# Side-chain swaps in a minibinder against a Methanosarcinales HIT family protein

Target, a HIT family protein from Methanosarcinales: MVWRGYTMESECIFCRIVDGEIPAVRVYEDGEHLAFLDTNPRSEGHVLAIPKEHIKTIDELGDEQTAKLFIVVKRIAEYLKQKMGVKGYNIVSNNGEIAGQVIPHVHIHIVPRYEGQRSSAGFELAFPVDAKAKRKVEESIEK

Starting minibinder: QKLSREERRAARERMLAEVQEKIREARERGEKPNPITVLDEFGDPAYEVSEIDENGGLFFTPLRVQ

Structure prediction before any mutation:
């Protein structure tokens, strides 16, 4: 049983940003969503997109809530490409403490990439091939 | 005298709706919407709104851009 007091809105920094208690540089807002600049940016224009509702992980969102959030993410990425000379971007969501989620409120990172920039934080660099898992997959395919 | 969490959310929703309506009205007249200045959480001018998405969401540009 999850104690709601440990995940309450009053203790969540993102909920406080939504409510205007904590300042943030806002990028996008609609009735259900807010997007703002990460204060520890991995690149210029690094955005966090969140639902306003306090929900811990993507798997706890309803299907329609999930779809709406990712449409907003898409719209922000399009905006960044138009306005900032962004040439590519990473979309990242950490779900669960073991995956590095520090704030227990759904947030999608949109990390811009620019001309001439090599990605040092791309998927392959952060997640090297697991040789054991690769072998299991190969064995399953060969059956 | 401080606004409650609910009062702050309601005020924000009213501001969003007002900005959306101004942009919608300009577009209905075939006009390019003028930038609209929006206040931050402290009541200070902080943003320019130059774009609205098809769901009524607003994009903000900080006023301190060159």
């Amino acid at each position: 049983m999850v104690w709601r007091g440990y995940t309450m809105e009053s203790e969540c920094i993102f909920c406080r940003i939504v409510d205007g208690e904590i300042p943030a540089v806002r990028v996008y807002e609609d009735g259900e969503h807010l997007a703002f600049l990460d204060t520890n940016p991995r690149s210029e224009g690094h955005v966090l997109a969140i639902p306003k509702e306090h929900i811990k992980t993507i798997d706890e969102l309803g299907d329609e809530q999930t779809a709406k959030l990712f449409i907003v993410v898409k719209r922000i990425a399009e905006y960044l490409k138009q306005k900032m000379g962004v040439k590519g971007y990473n979309i990242v969501s950490n779900n669960g403490e073991i995956a590095g989620q520090v704030i227990p409120h759904v947030h999608i990172h949109i990390v811009p990439r620019y001309e001439g920039q090599r990605s040092s934080a791309g998927f392959e660099l952060a997640f090297p091939v697991d040789a054991k898992a690769k072998r299991k997959v190969e064995e399953s395919i060969e059956k | 005298q401080k606004l409650s969490r609910e009062e702050r959310r309601a005020a924000r929703e009213r501001m969003l709706a007002e900005v959306q309506e101004k942009i919608r009205e300009a577009r209905e007249r075939g006009e390019k919407p003028n930038p609209i200045t929006v206040l931050d959480e402290f009541g200070d001018p902080a943003y320019e709104v130059s774009e609205i998405d098809e769901n009524g969401g607003l994009f903000f540009t900080p006023l301190r851009v060159q």

All structures and binding effects described here are model predictions, not experimental measurements.

## 1. Mutant E51H/L63I

For the E51H/L63I mutant, predicted affinity holds steady, and the parent sequence is retained. In a binder loop, His51 rests against target Tyr79 as Glu51 does, suggesting that this contact needs no negative charge. Binder position 63 has no lasting contact with either side chain.

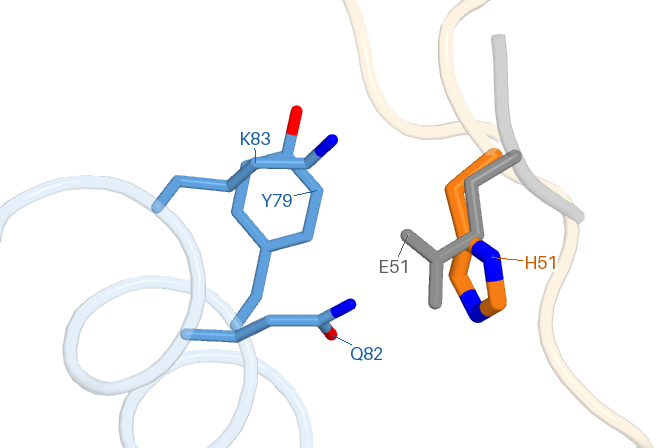
E51H near target Tyr79, Gln82 and Lys83, with the old side chain gray, the new one orange and target residues blue. Only one of the repeated predictions is pictured each time, with dashes for its possible hydrogen bonds; some don't hold up in repeat predictions, and the text doesn't count them.

## 2. Mutant E41V/F59I

If we introduce E41V/F59I, we see much looser predicted binding. In the parent sequence, loop residue Glu41 forms a salt bridge with target Arg26, while Phe59, on strand 3, nestles against target Tyr28, Arg75, Ile76 and Tyr79. Losing either the charge or the ring could be responsible, but the mutant cannot be placed reliably on the target.

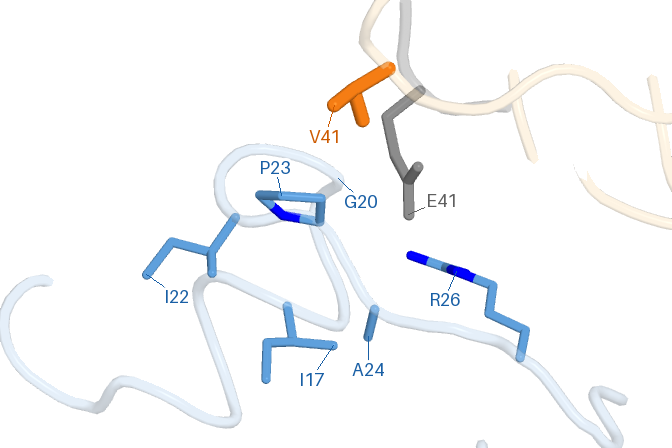
E41V beside target Gly20, Pro23, Ala24 and Arg26.

## 3. Mutant E41W/F60I

E41W/F60I makes predicted binding much weaker. Binder Phe60 lies across target Arg26 to Glu29, and its backbone hydrogen-bonds to that of target Val27. A smaller, branched isoleucine may cover this strand poorly, and tryptophan cannot replace the charge of binder Glu41. The mutant's own contacts are uncertain.

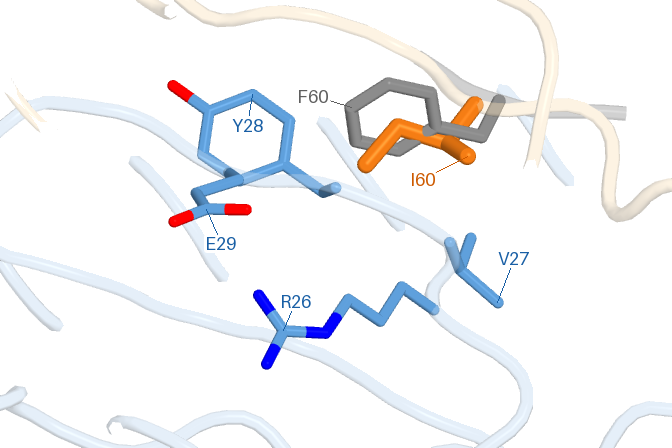
F60I against target Arg26, Val27, Tyr28 and Glu29.

## 4. Mutant R5Y/R12K

For R5Y/R12K, computed affinity stays about level, so neither helix 1 swap is kept. Binder Tyr5 still touches target Asp19 but lacks the arginine's salt bridges to Asp19 and Glu21. Binder Lys12 preserves the bridge to target Glu29, is no longer flanked closely by positive Arg26, and hydrogen-bonds to the Val18 backbone. These gains may offset the losses, which include binder Glu41's salt bridge.

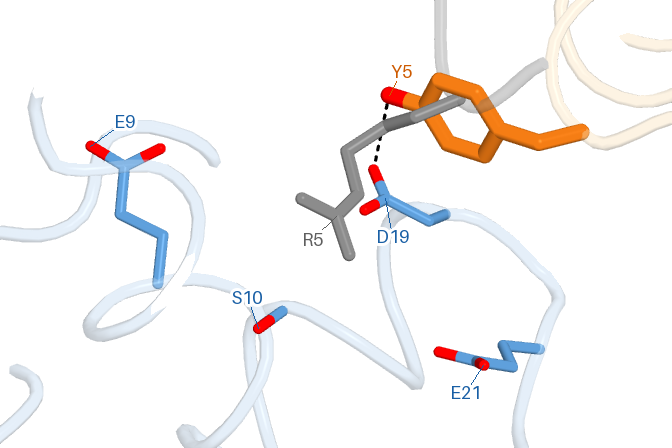
R5Y near target Glu9, Ser10, Asp19 and Glu21.

## 5. Mutant L16H/E51Q/F59L

With L16H/E51Q/F59L, we see looser modelled binding. In the parent sequence, Leu16 on helix 1 meets target Glu29, and Glu51 and Phe59 both meet target Tyr79. Leucine keeps position 59 hydrophobic but may fill the site less well than a ring. With combined swaps and no dependable complex, the cause stays open.

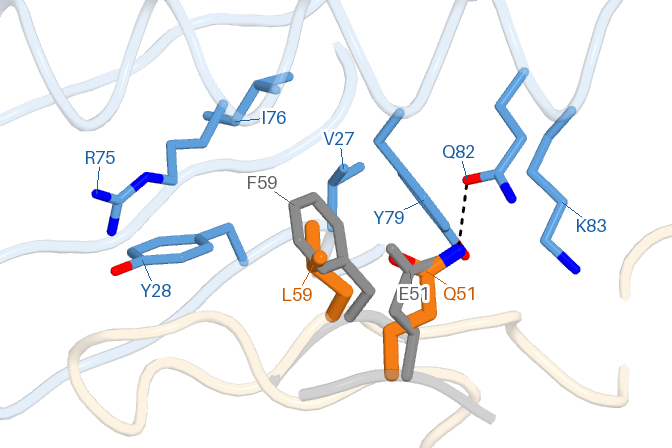
F59L and E51Q with target Tyr28, Arg75, Ile76, Tyr79 and Lys83.

## 6. Mutant R9K/A10E/F60I

R9K/A10E/F60I is predicted to make binding far weaker. On binder helix 1, Arg9 pairs with target Asp19, while Ala10 has no regular partner. Lysine conserves the charge, so suspicion falls on the missing Phe60 ring, although no trustworthy structure confirms this.

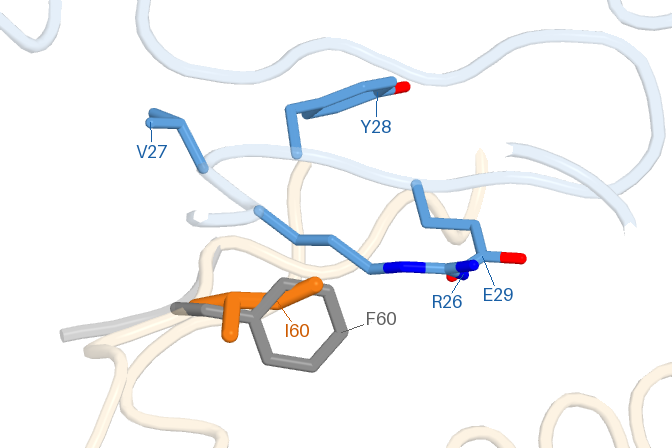
F60I beside target residues Arg26 to Glu29.

## 7. Mutant R9K/L16M/F60I

For R9K/L16M/F60I, predicted affinity declines, though less steeply than in the preceding mutant. Methionine offers a flexible hydrophobic replacement where binder Leu16 touches target Glu29. Either that swap or the absence of A10E may soften the loss, but the binder's placement is too uncertain to tell.

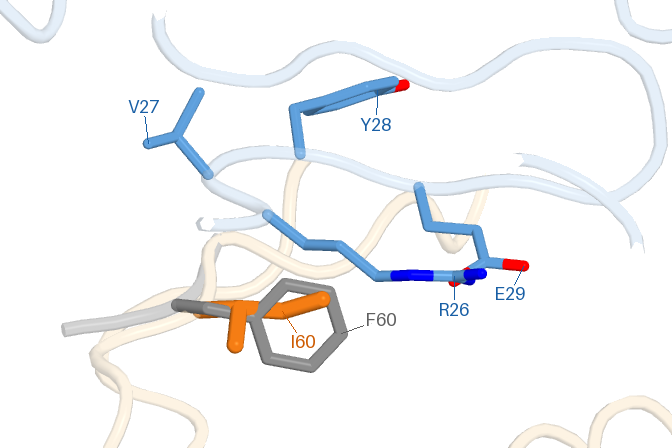
F60I with target Arg26, Val27, Tyr28 and Glu29.

## 8. Mutant L16I/F42L

If we introduce L16I/F42L, computed binding remains steady, and the parent sequence stands. Binder Ile16 maintains the contact with target Glu29, whereas loop residue Leu42 loses the phenylalanine's contact with target Pro23. That ring-on-proline packing therefore appears dispensable here.

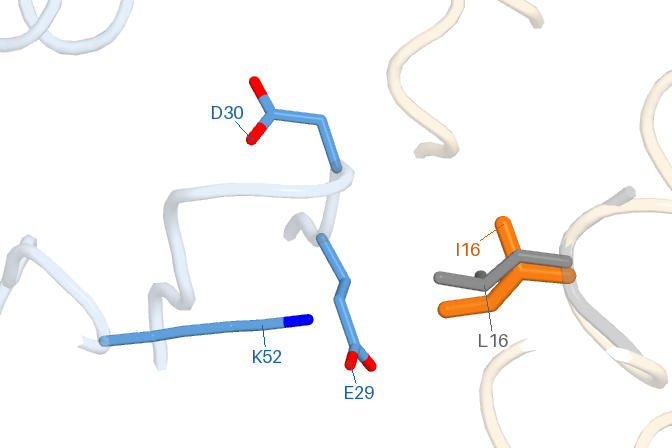
L16I near target Glu29, Asp30 and Lys52.

## 9. Mutant F59Y/F60V

F59Y/F60V makes modelled binding much weaker. Both original rings touch target Tyr28. Tyrosine adds a hydroxyl that may be awkward to bury near target Ile76, and valine offers much less surface to the target strand. Neither explanation can be checked, because no convincing complex emerges.

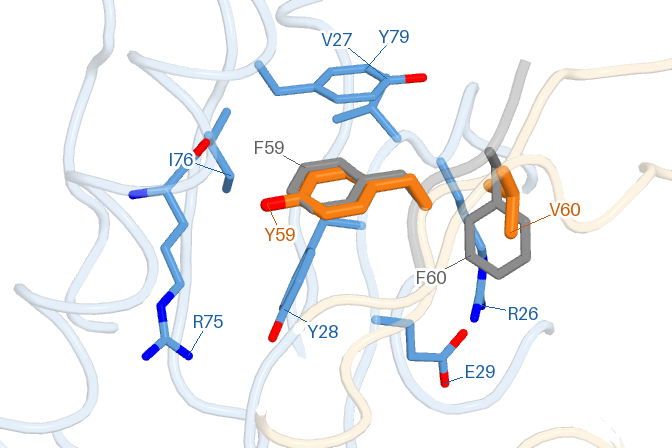
F59Y and F60V with target Arg26 to Glu29, Arg75, Ile76 and Tyr79.

## 10. Mutant F59I/F60I

For F59I/F60I, expected affinity falls sharply. Isoleucine is hydrophobic and suits strands, yet the binder no longer finds a well-defined position. The target surface around Tyr28 seems to need the reach and flat shape of phenylalanine at one or both positions.

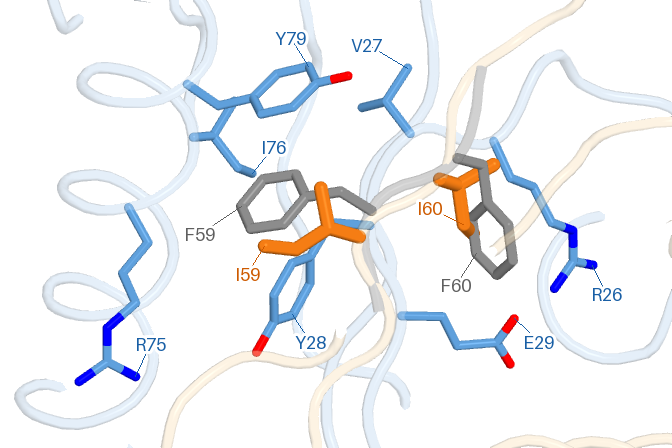
F59I and F60I near target Val27, Tyr28, Ile76 and Tyr79.

## 11. Mutant F42K/F60D

Introducing F42K/F60D gives far looser predicted binding. Charged groups replace the rings that cover target Pro23 and Arg26 to Glu29, and the new contacts are unresolved. Since mutant 8 tolerates losing binder Phe42, Asp60 is the likelier cause: it would put an acid near target Glu29.

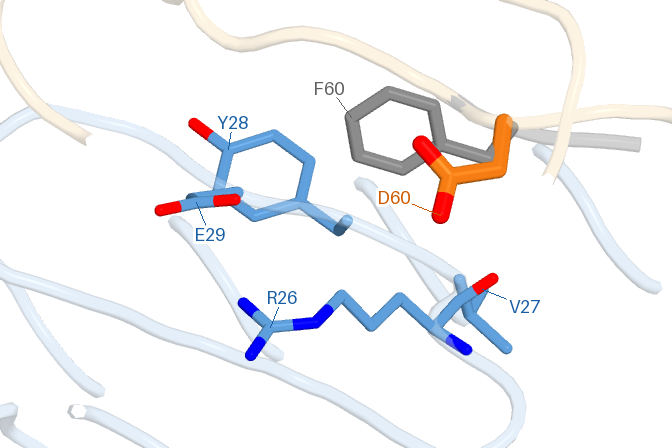
F60D beside target Arg26, Val27, Tyr28 and Glu29.

## 12. Mutant Q20R/E28A

Q20R/E28A makes predicted binding stronger, and this mutant becomes the parent sequence. Neither helix 1 position consistently touches the target before or after, and binder Glu51 loses its packing against target Tyr79. The contacts do not explain the gain.

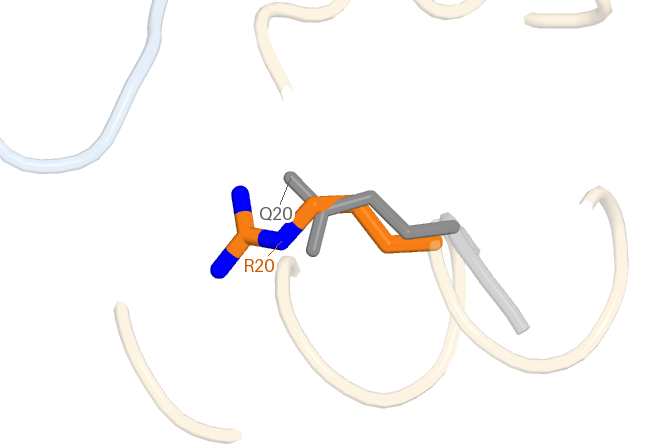
Q20R, with no target residue close enough to be drawn.

## 13. Mutant R5Y/R9Q

For R5Y/R9Q, computed affinity declines. In the parent sequence, Arg5 forms salt bridges with target Asp19 and Glu21, and Arg9 with target Glu9 and Asp19. The tyrosine instead leans on target Met8 and Asp19, while the glutamine only grazes the surface. Removing positive charge from this acidic patch probably costs more than binder Arg8 recovers by newly pairing with Asp19.

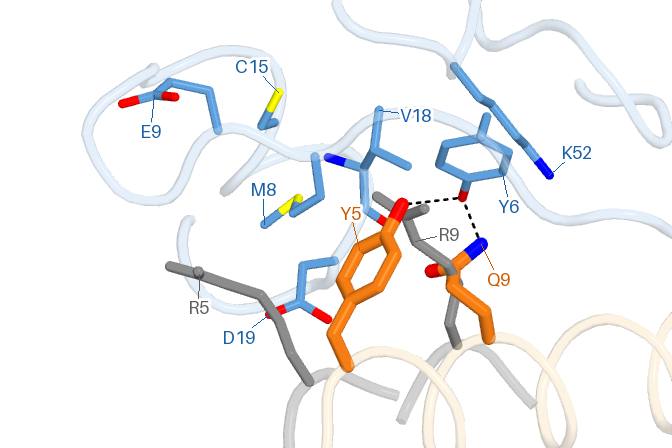
R5Y and R9Q near target Met8, Glu9, Val18, Asp19 and Lys52.

## 14. Mutant R8F/I52M

If we introduce R8F/I52M, we see much tighter predicted binding, and both swaps enter the parent sequence. On helix 1, Arg8 hydrogen-bonds to the backbone of target Asp19, whereas Phe8 lies against target Asp19 and Gly20. Glycine leaves the backbone exposed, which plausibly suits a flat ring. Binder loop position 52 has no persistent contact either way, but nearby Ser50 gains a hydrogen bond to target Tyr79, so Met52 may help indirectly.

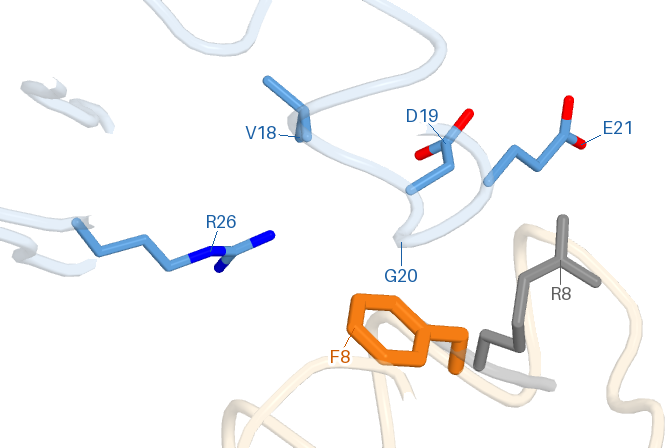
R8F beside target Val18, Asp19, Gly20, Glu21 and Arg26.

## 15. Mutant F8K/L16H/F59Y

F8K/L16H/F59Y makes modelled binding weaker. Binder Lys8 gives up the packing on target Asp19 and Gly20, while binder His16 still reaches target Glu29. Binder Tyr59 keeps target Tyr28 and Tyr79 but loses Arg75 and Ile76, and the hydrogen bond from binder Ser50 disappears. Poorer packing at either former phenylalanine could account for the decline.

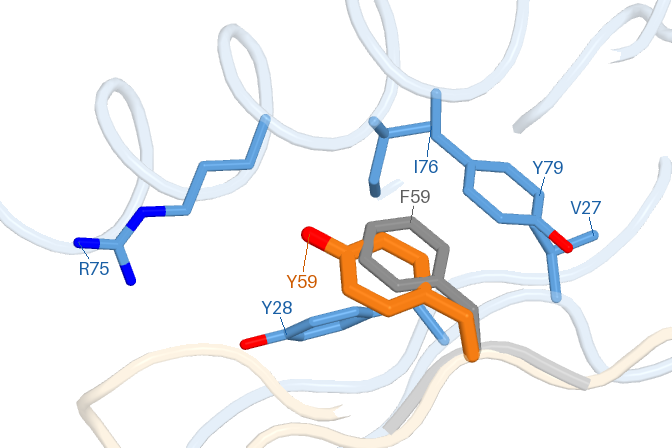
F59Y among target Val27, Tyr28, Arg75, Ile76 and Tyr79.

## 16. Mutant R5K/R20Y/E41V

For R5K/R20Y/E41V, predicted affinity drops steeply. Binder Lys5 forms a salt bridge with target Glu9 in place of Asp19 and Glu21, and binder Tyr20 loses a faint contact with target Asp30 and Gly31. Binder Val41 retains target Gly20 but loses the Pro23 packing, Ala24 backbone hydrogen bond and Arg26 salt bridge. Every mutant replacing Glu41 fares much worse, which suggests that this acid matters, although none isolates it.

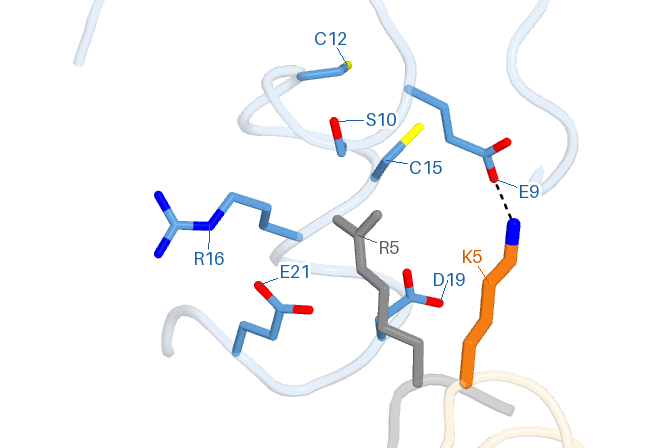
R5K near target Glu9, Ser10, Asp19 and Glu21.

## 17. Mutant E6A/E48L/T61V

With E6A/E48L/T61V, we see tighter computed binding, and the swaps are kept. Binder positions 6 (helix 1) and 48 (strand 2) make no sustained contact, and Val61 (strand 3) merely brushes target Tyr79, as threonine does. Elsewhere, binder Glu51 gains a salt bridge to target Lys83, and binder Arg5 a hydrogen bond to the target Ser10 backbone, while binder Ser50 loses its bond to Tyr79. The benefit may be indirect and cannot be assigned to one swap.

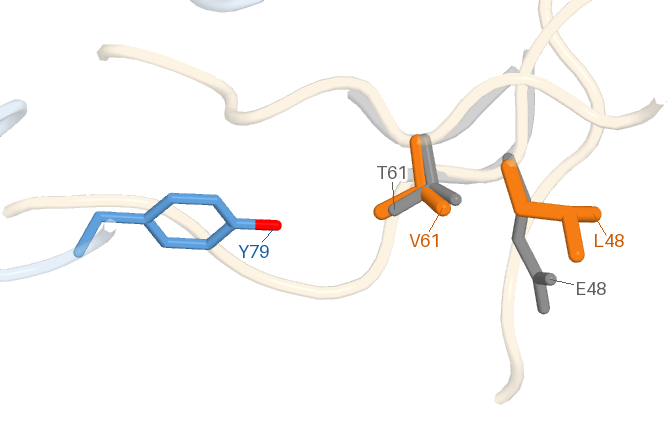
T61V and E48L with target Tyr79.

## Final design and target preferences

The best design carries E6A/R8F/Q20R/E28A/E48L/I52M/T61V. It has a confidently modelled interface and is predicted to bind far better than the starting minibinder.

Final sequence: QKLSRAEFRAARERMLAEVREKIREARARGEKPNPITVLDEFGDPAYLVSEMDENGGLFFVPLRVQ

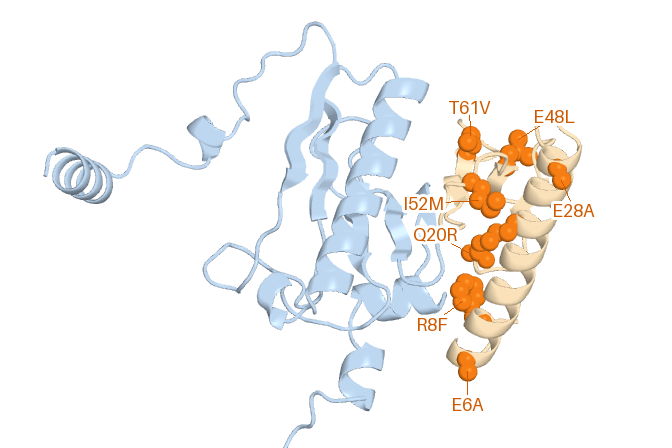
The final complex, with the target pale blue, the binder pale orange and side chains that differ from the start as orange spheres.

The predictions favor a binder strand that pairs with the target backbone, Leu58 to target Glu29 and Phe60 to target Val27, and presents Phe59 and Phe60 around target Tyr28. They also favor binder Glu41 opposite target Arg26, arginines at binder positions 5 and 9 facing target Asp19, and binder Phe8 over target Asp19 and Gly20, introduced together with Met52. Binder Tyr47, Asp53 and Glu54 add polar contacts whose importance is untested.

Binder positions 12, 16, 42 and 51 appear to tolerate some change, and swaps outside the contact surface can improve predicted binding. The changes to avoid, judging from combined swaps, are replacing Phe59 or Phe60 even with other hydrophobic residues, removing the acid at 41, and neutralizing positions 5 and 9 together.